# A nanobody against an Acinetobacter DUF6527 family protein

Target, a DUF6527 family protein or one domain of it: MKVQDFDGWYEHKCPGCNELHFIAVDEPFENGQQWTFNRDVNKPTFSPSINIVGKCHYFIKDGFIQYCSDSKHELAGQTIELPDMG

Starting nanobody: EVQLQESGGGLVQAGGSLRLSCAASGSSISDKIMGWYRQAPGKQREVVAVIQTNGNTKYVDSVKGRFTISRDNAKNTVYLQMNSLKPEDTAVYYCNVLRLKIFVTLEWGKGTLVTVSS

This is the structural model for those sequences.
Amino acid sequence: MKVQDFDGWYEHKCPGCNELHFIAVDEPFENGQQWTFNRDVNKPTFSPSINIVGKCHYFIKDGFIQYCSDSKHELAGQTIELPDMG
Amino acid sequence: EVQLQESGGGLVQAGGSLRLSCAASGSSISDKIMGWYRQAPGKQREVVAVIQTNGNTKYVDSVKGRFTISRDNAKNTVYLQMNSLKPEDTAVYYCNVLRLKIFVTLEWGKGTLVTVSS
């Protein structure tokens, strides 16, 4: 599976940052941000985009991570398959 | 930027308890979301528990009811109370500042080894 539930948030690997990121789905983050999720852990889609300002900006659609060109890493502007969580 | 140092790991028999501490320096953790992660040999690092700035907590299902994350902002320290330990809990435990929507450097501690014997 490409995303994993964590008590109302979902976690995925980010190849561009080489780390794990959270996305708030069933419970919002403290700042009120919350995303929609298609409930498919093998071909996840989240909306809207995920933007870690100055670091990483992307969409996740149908199990692919689509990096925006303003991402601050080698995969900026590229689309790749989301890696499995383990 | 913040520097983190974990302590409190060790060898414990199944059913036992340990309390991990994560001392922070360099900046206050009072406005930061803090987490505990663990990494077993040959496995990927996994989130165990999170504590938000308002005190709300989250746990991975496998530790719910057994582990408790807490914070003491005056001591700039985060804790993980681990009860009813199982061999499956054997891992290096790391604390960290969670990265949600921020531009700050993510800081990991050096880790503290917890070994749970059967």

The site combines an aromatic patch on the target's strands (F6, W9, F22) with acidic residues (D5, D7, E27) and a loop carrying F29, E30 and Q33. The binder approaches through CDR2, CDR3 and nearby framework residues. Both chains are numbered sequentially, without an antibody numbering scheme.

All structures and effects of sequence changes are computed, not measured. Each trial is compared with the reference, the best design up to that point.

## CDR2 against target F6, D7 and W9

The first trial is K58W. Binder K58 lies against target F6, D7 and W9, hydrogen-bonds to the D7 backbone and forms a salt bridge with E27. With this replacement, the predicted interaction is severely undermined. No reliable pose emerges, and lysine stays. Tryptophan lacks the charge, and its rigid double ring may not fit where a flexible chain lies.

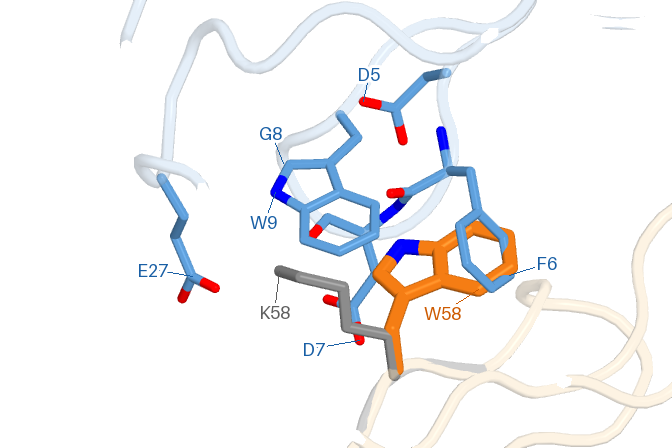
K58W laid onto the reference pose near target F6, D7, W9 and E27, with the old side chain gray, the new one orange and target residues blue. Here and below, any dashes link polar atoms that lie close in one sampled model; the text goes by what most predictions agree on, which may be fewer bonds.

K58I replaces the same lysine, with its aromatic and acidic partners. Predicted affinity is far lower than the reference's. The variant cannot be placed with confidence and is dropped. Isoleucine is short, branched and nonpolar, so it probably cannot both cover the rings and reach the polar groups beyond them.

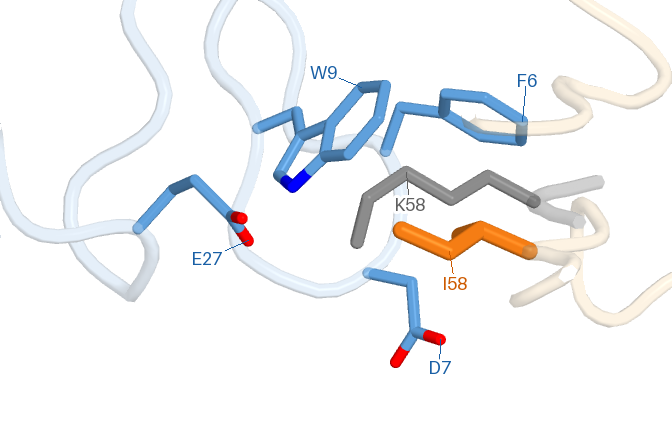
K58I beside target F6, D7, W9 and E27.

K58F/L100E combines a replacement of that lysine with one in CDR3, where binder L100 rests on target W9, F22 and F29. The computed effect on binding is strongly unfavorable. There is no dependable pose, and neither replacement is kept. Phenylalanine removes a polar tip, while glutamate brings a charge among aromatic rings; either could be responsible.

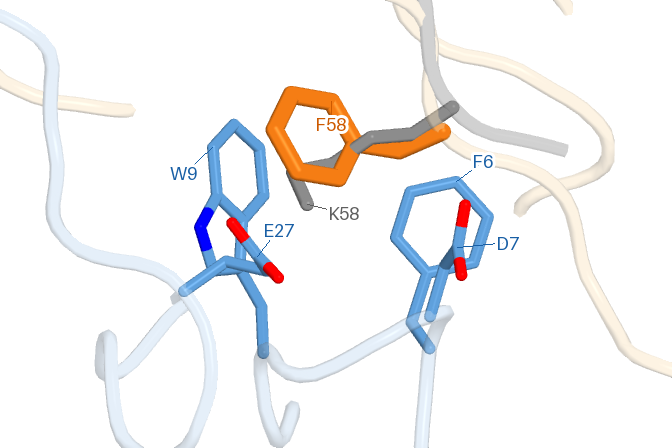
K58F beside target F6, D7, W9 and E27.

## The target's F29 loop and neighboring aromatic rings

In Q52E/K101L, the original binder Q52 touches target W9 and E30, while binder K101 touches and hydrogen-bonds to target Q33. If both replacements are made, predicted binding improves, and the variant becomes the reference.

Binder E52 keeps the packing and adds a hydrogen bond to the E30 backbone, despite the like charge nearby. L101 trades its predecessor's hydrogen bond for packing against target F29, Q33 and W35, surroundings that plausibly suit leucine. Elsewhere, binder K64 settles against target D7, and binder F103 leaves target V53 and G54. The two replacements cannot be credited separately.

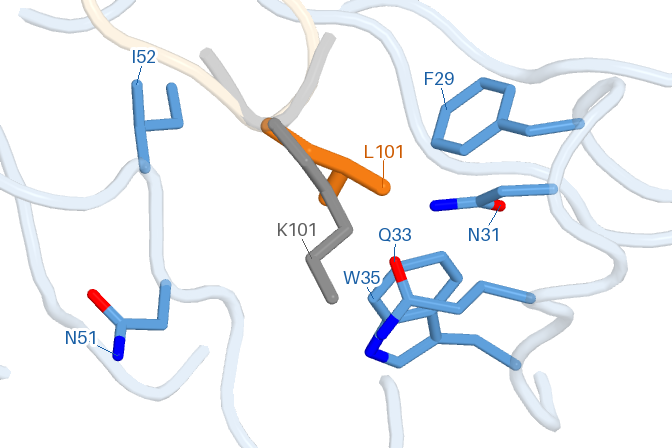
K101L among target F29, Q33 and W35.

The next trial is K58Y/L101M. In this reference, binder K58 touches target F6, D7 and W9 and bonds to the D7 backbone, without a steady salt bridge; L101 covers F29, Q33 and W35. The change is probably neutral for predicted binding, so the reference stands.

Y58 loses the hydrogen bond but extends its packing to target E27, while M101 retains only Q33. A ring can therefore be accommodated at 58, at least in this background, perhaps because tyrosine ends in a polar hydroxyl. Opposing effects of the two replacements may also cancel.

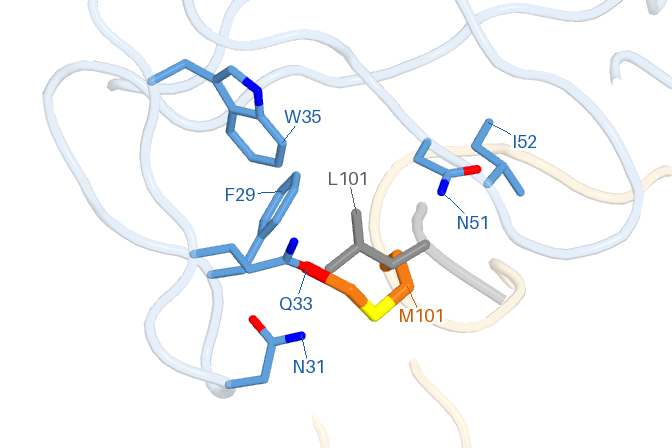
L101M near target F29, Q33 and W35.

E52A/L100Q alters binder E52, which touches target W9 and E30 and bonds to the E30 backbone, and binder L100, which now touches only F29. The prediction is a large loss of binding. No trustworthy pose remains, and the pair is discarded. Alanine cannot supply glutamate's reach or side-chain hydrogen bond, and glutamine may suit the F29 ring poorly, but their shares are unresolved.

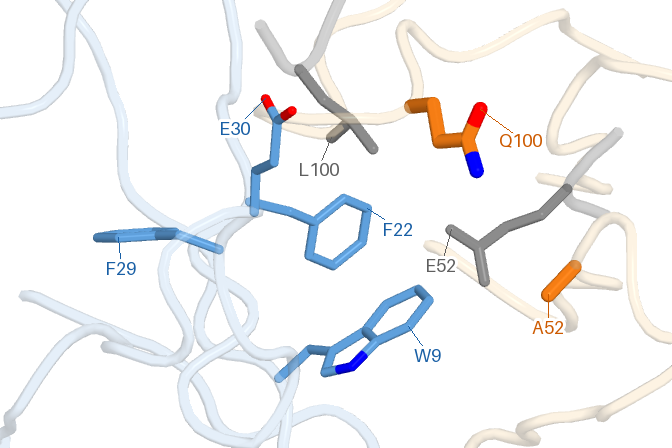
E52A/L100Q near target W9, F22, F29 and E30.

L98I changes the branching of a CDR3 leucine that leans on target F22. The modelled interaction is essentially undisturbed, and leucine is retained. I98 only grazes F22, which suggests that close packing here contributes little.

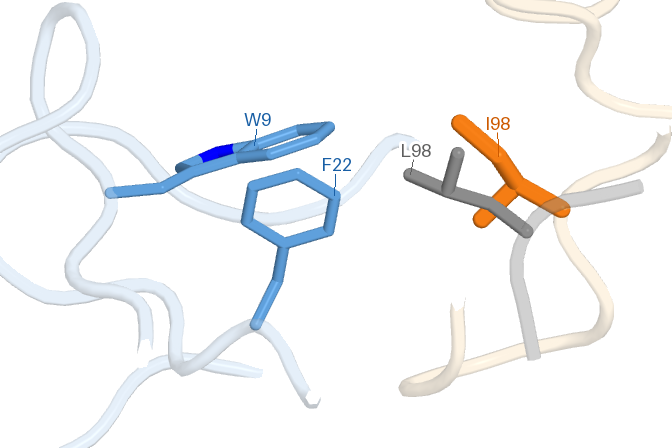
L98I near target W9 and F22.

R99D/L100P replaces adjacent CDR3 residues. Binder R99 has no persistent partner in this reference, and L100 touches target F29. Predicted affinity is higher, and both replacements are carried forward.

D99 also lacks a steady partner, and P100 merely brushes target E30 and N31. The pose shifts, however: binder F103 now lies against target W9 and F29, while binder L101 releases F29 and W35. Proline restricts the backbone and may favor a loop shape that presents F103 to these rings, although the charge reversal at 99 could also contribute.

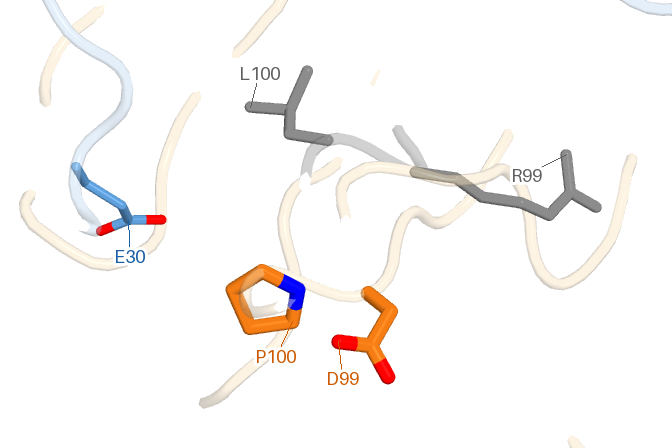
R99D/L100P near target E30, with the old binder laid onto the new pose.

## Around target E30 and I52

V50R/E52D acts on CDR2, where binder V50 sits on target F6 and W9, and E52 contacts W9 and the E30 backbone. The predicted effect is strongly unfavorable. The complex has no convincing pose, and the reference is unchanged. Arginine may crowd a space suited to a small nonpolar group, and aspartate, one carbon shorter than glutamate, may fall short of its hydrogen bond partner.

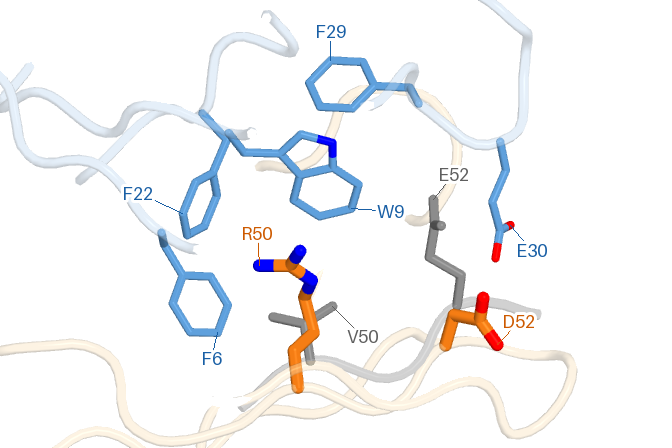
V50R/E52D near target F6, W9, F29 and E30.

T53N/V104E involves both loops. Binder T53 touches target E30 and hydrogen-bonds to it through backbone and side chain; binder V104 rests on target I52. With these replacements, predicted binding is compromised, and neither is adopted.

N53 keeps only the backbone bond. E104 leaves I52 to lie against target K55 and form a salt bridge. That ion pair, possibly weakened by surrounding water, apparently does not repay the lost hydrogen bond and packing.

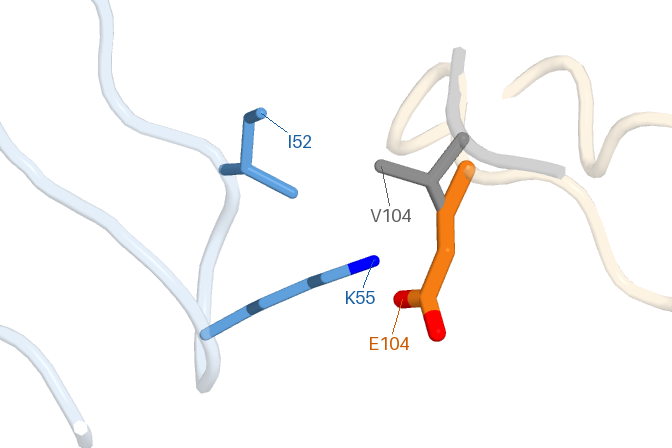
V104E beside target I52 and K55.

F103Y adds a hydroxyl to the binder ring lying against target W9 and F29. The prediction is a better binder, and it becomes the reference.

Y103 preserves both aromatic contacts and gains a hydrogen bond to the backbone of target E30. Nearby, packing against E30 passes from binder T53 to N54. This single replacement supports a fairly direct inference: the ring already fits, and the hydroxyl reaches a polar partner without sacrificing that fit.

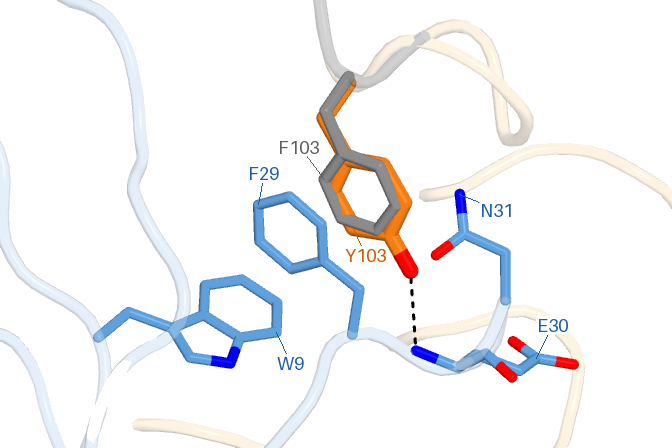
F103Y with target W9, F29, E30 and N31.

N56S shortens a binder CDR2 residue that has no lasting contact with the target. The binding prediction is about unchanged, and asparagine stays. Serine finds no partner either, as expected for an exchange of small polar residues outside the contact surface.

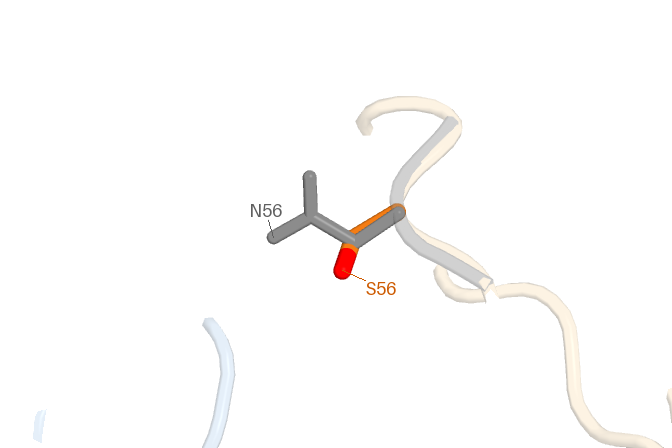
N56S, with no target residue close enough to be drawn.

## The flanks of target W9 and the CDR3 edge

E52L/K58H replaces two binder residues touching target W9. E52 also contacts E30 and bonds to its backbone; K58 touches F6 and D7, bonds to the D7 backbone and, in this reference, pairs with E27. The modelled interaction is weakened, and the variant is set aside.

L52 keeps the packing but loses the hydrogen bond, and binder N54 loses its backbone bond to E30, although T53 regains packing there. H58 keeps the packing and D7 bond, but touches E27 without a salt bridge. Preserved packing seems insufficient to offset these polar losses, and removing the like-charge pair at E30 brings no net benefit.

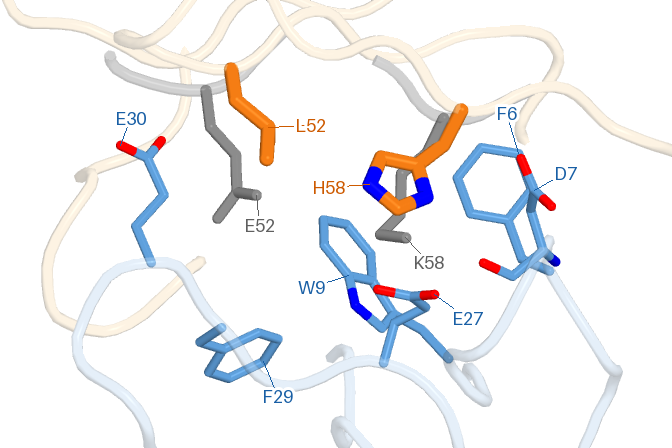
E52L/K58H among target F6, D7, W9, E27 and E30.

E52Y/K58F puts rings in place of the same glutamate and lysine, which link the binder to target E30, D7 and E27 around W9. Predicted affinity falls far below the reference's. No credible pose is found, and both original residues stay. Added bulk and lost polar bonds are plausible causes, though neither position is tested alone here.

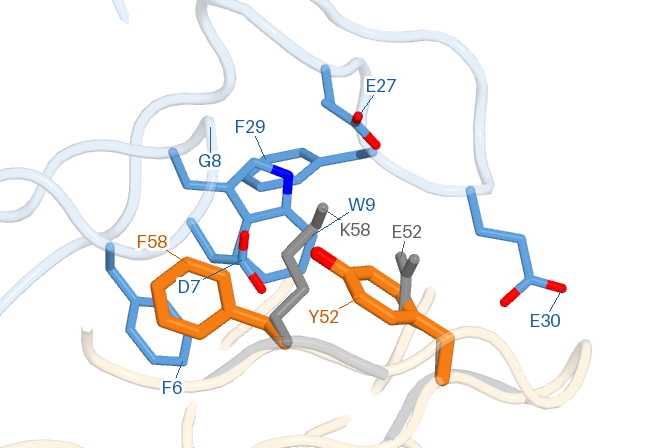
E52Y/K58F laid onto the reference pose near target F6, D7, W9, E27 and E30.

In L98I/I102T, the original binder L98 contacts target F22, and binder I102 contacts target I52. The computed effect on binding is about nil, so the reference is kept. I98 again makes only a glancing contact, while T102 still rests on I52. Threonine shares isoleucine's branching and retains a methyl group, which may be enough here.

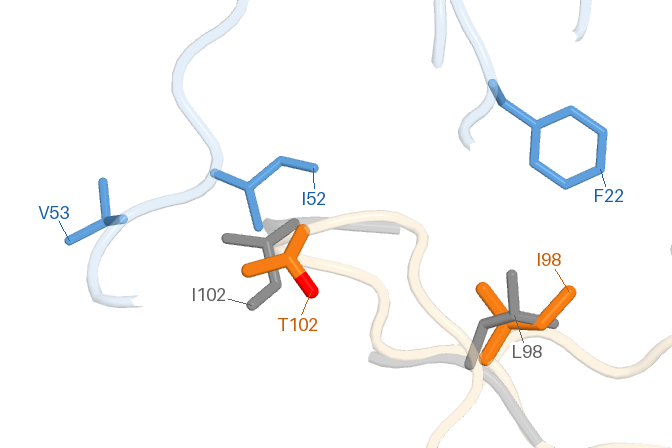
L98I/I102T near target F22, I52 and V53.

N54V/Y103N alters two binder partners of target E30. N54 touches it and bonds to it through its own backbone; Y103 bonds to the E30 backbone and covers W9 and F29. With this pair, predicted binding is badly compromised, and the variant is rejected.

V54 keeps the backbone bond. N103 abandons W9, F29 and E30, instead touching target F22 and bonding to its backbone. Binder E52 also loses its bond to E30, while T53 regains packing. Removal of the aromatic ring is the likeliest cause, though N54V may contribute.

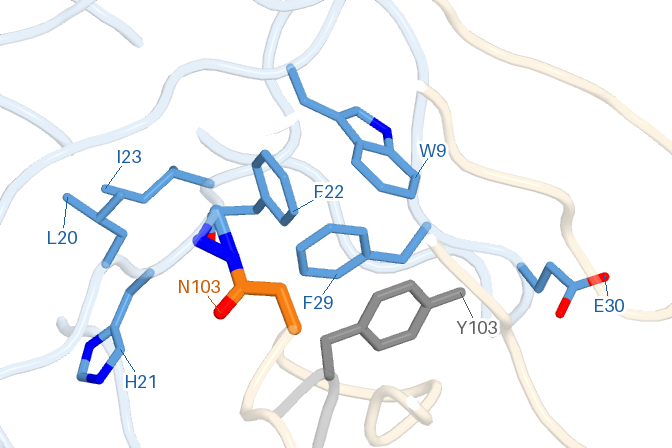
Y103N near target W9, F22, F29 and E30.

## What the target wants

The best design carries Q52E/R99D/L100P/K101L/F103Y. It has a confidently modelled interface and is predicted to bind far better than the starting nanobody.

Final sequence: EVQLQESGGGLVQAGGSLRLSCAASGSSISDKIMGWYRQAPGKQREVVAVIETNGNTKYVDSVKGRFTISRDNAKNTVYLQMNSLKPEDTAVYYCNVLDPLIYVTLEWGKGTLVTVSS

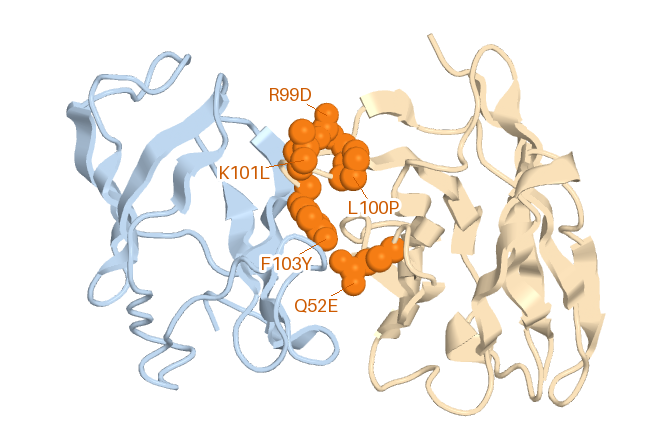
The whole final complex, with the target pale blue, the binder pale orange and side chains that differ from the start as orange spheres.

The predictions favor a binder that covers the target's aromatic rings and hydrogen-bonds to the groups beside them. Binder V47 and V50 provide compact nonpolar cover for target F6, F22 and W9. Position 103 favors an aromatic ring against W9 and F29, preferably tyrosine, which also reaches the E30 backbone. Binder E52, T53 and N54 surround E30 with further hydrogen bonds, and P100 with D99 accompanies the favored CDR3 arrangement.

Binder position 58 favors a long side chain with a polar end. Lysine serves both the rings and the acidic edge, and tyrosine is tolerated in one combination. Binder Y59 and K64 also hold target D7, while I102 and V104 cover target I52. Positions 56, 98 and 102 accept the modest replacements tried.

The predictions most directly discourage tryptophan or isoleucine at 58. With less certainty, because the replacements come in pairs, they also discourage phenylalanine there, arginine at 50, loss of glutamate at 52 or of the ring at 103, and trading packing at 104 for a salt bridge.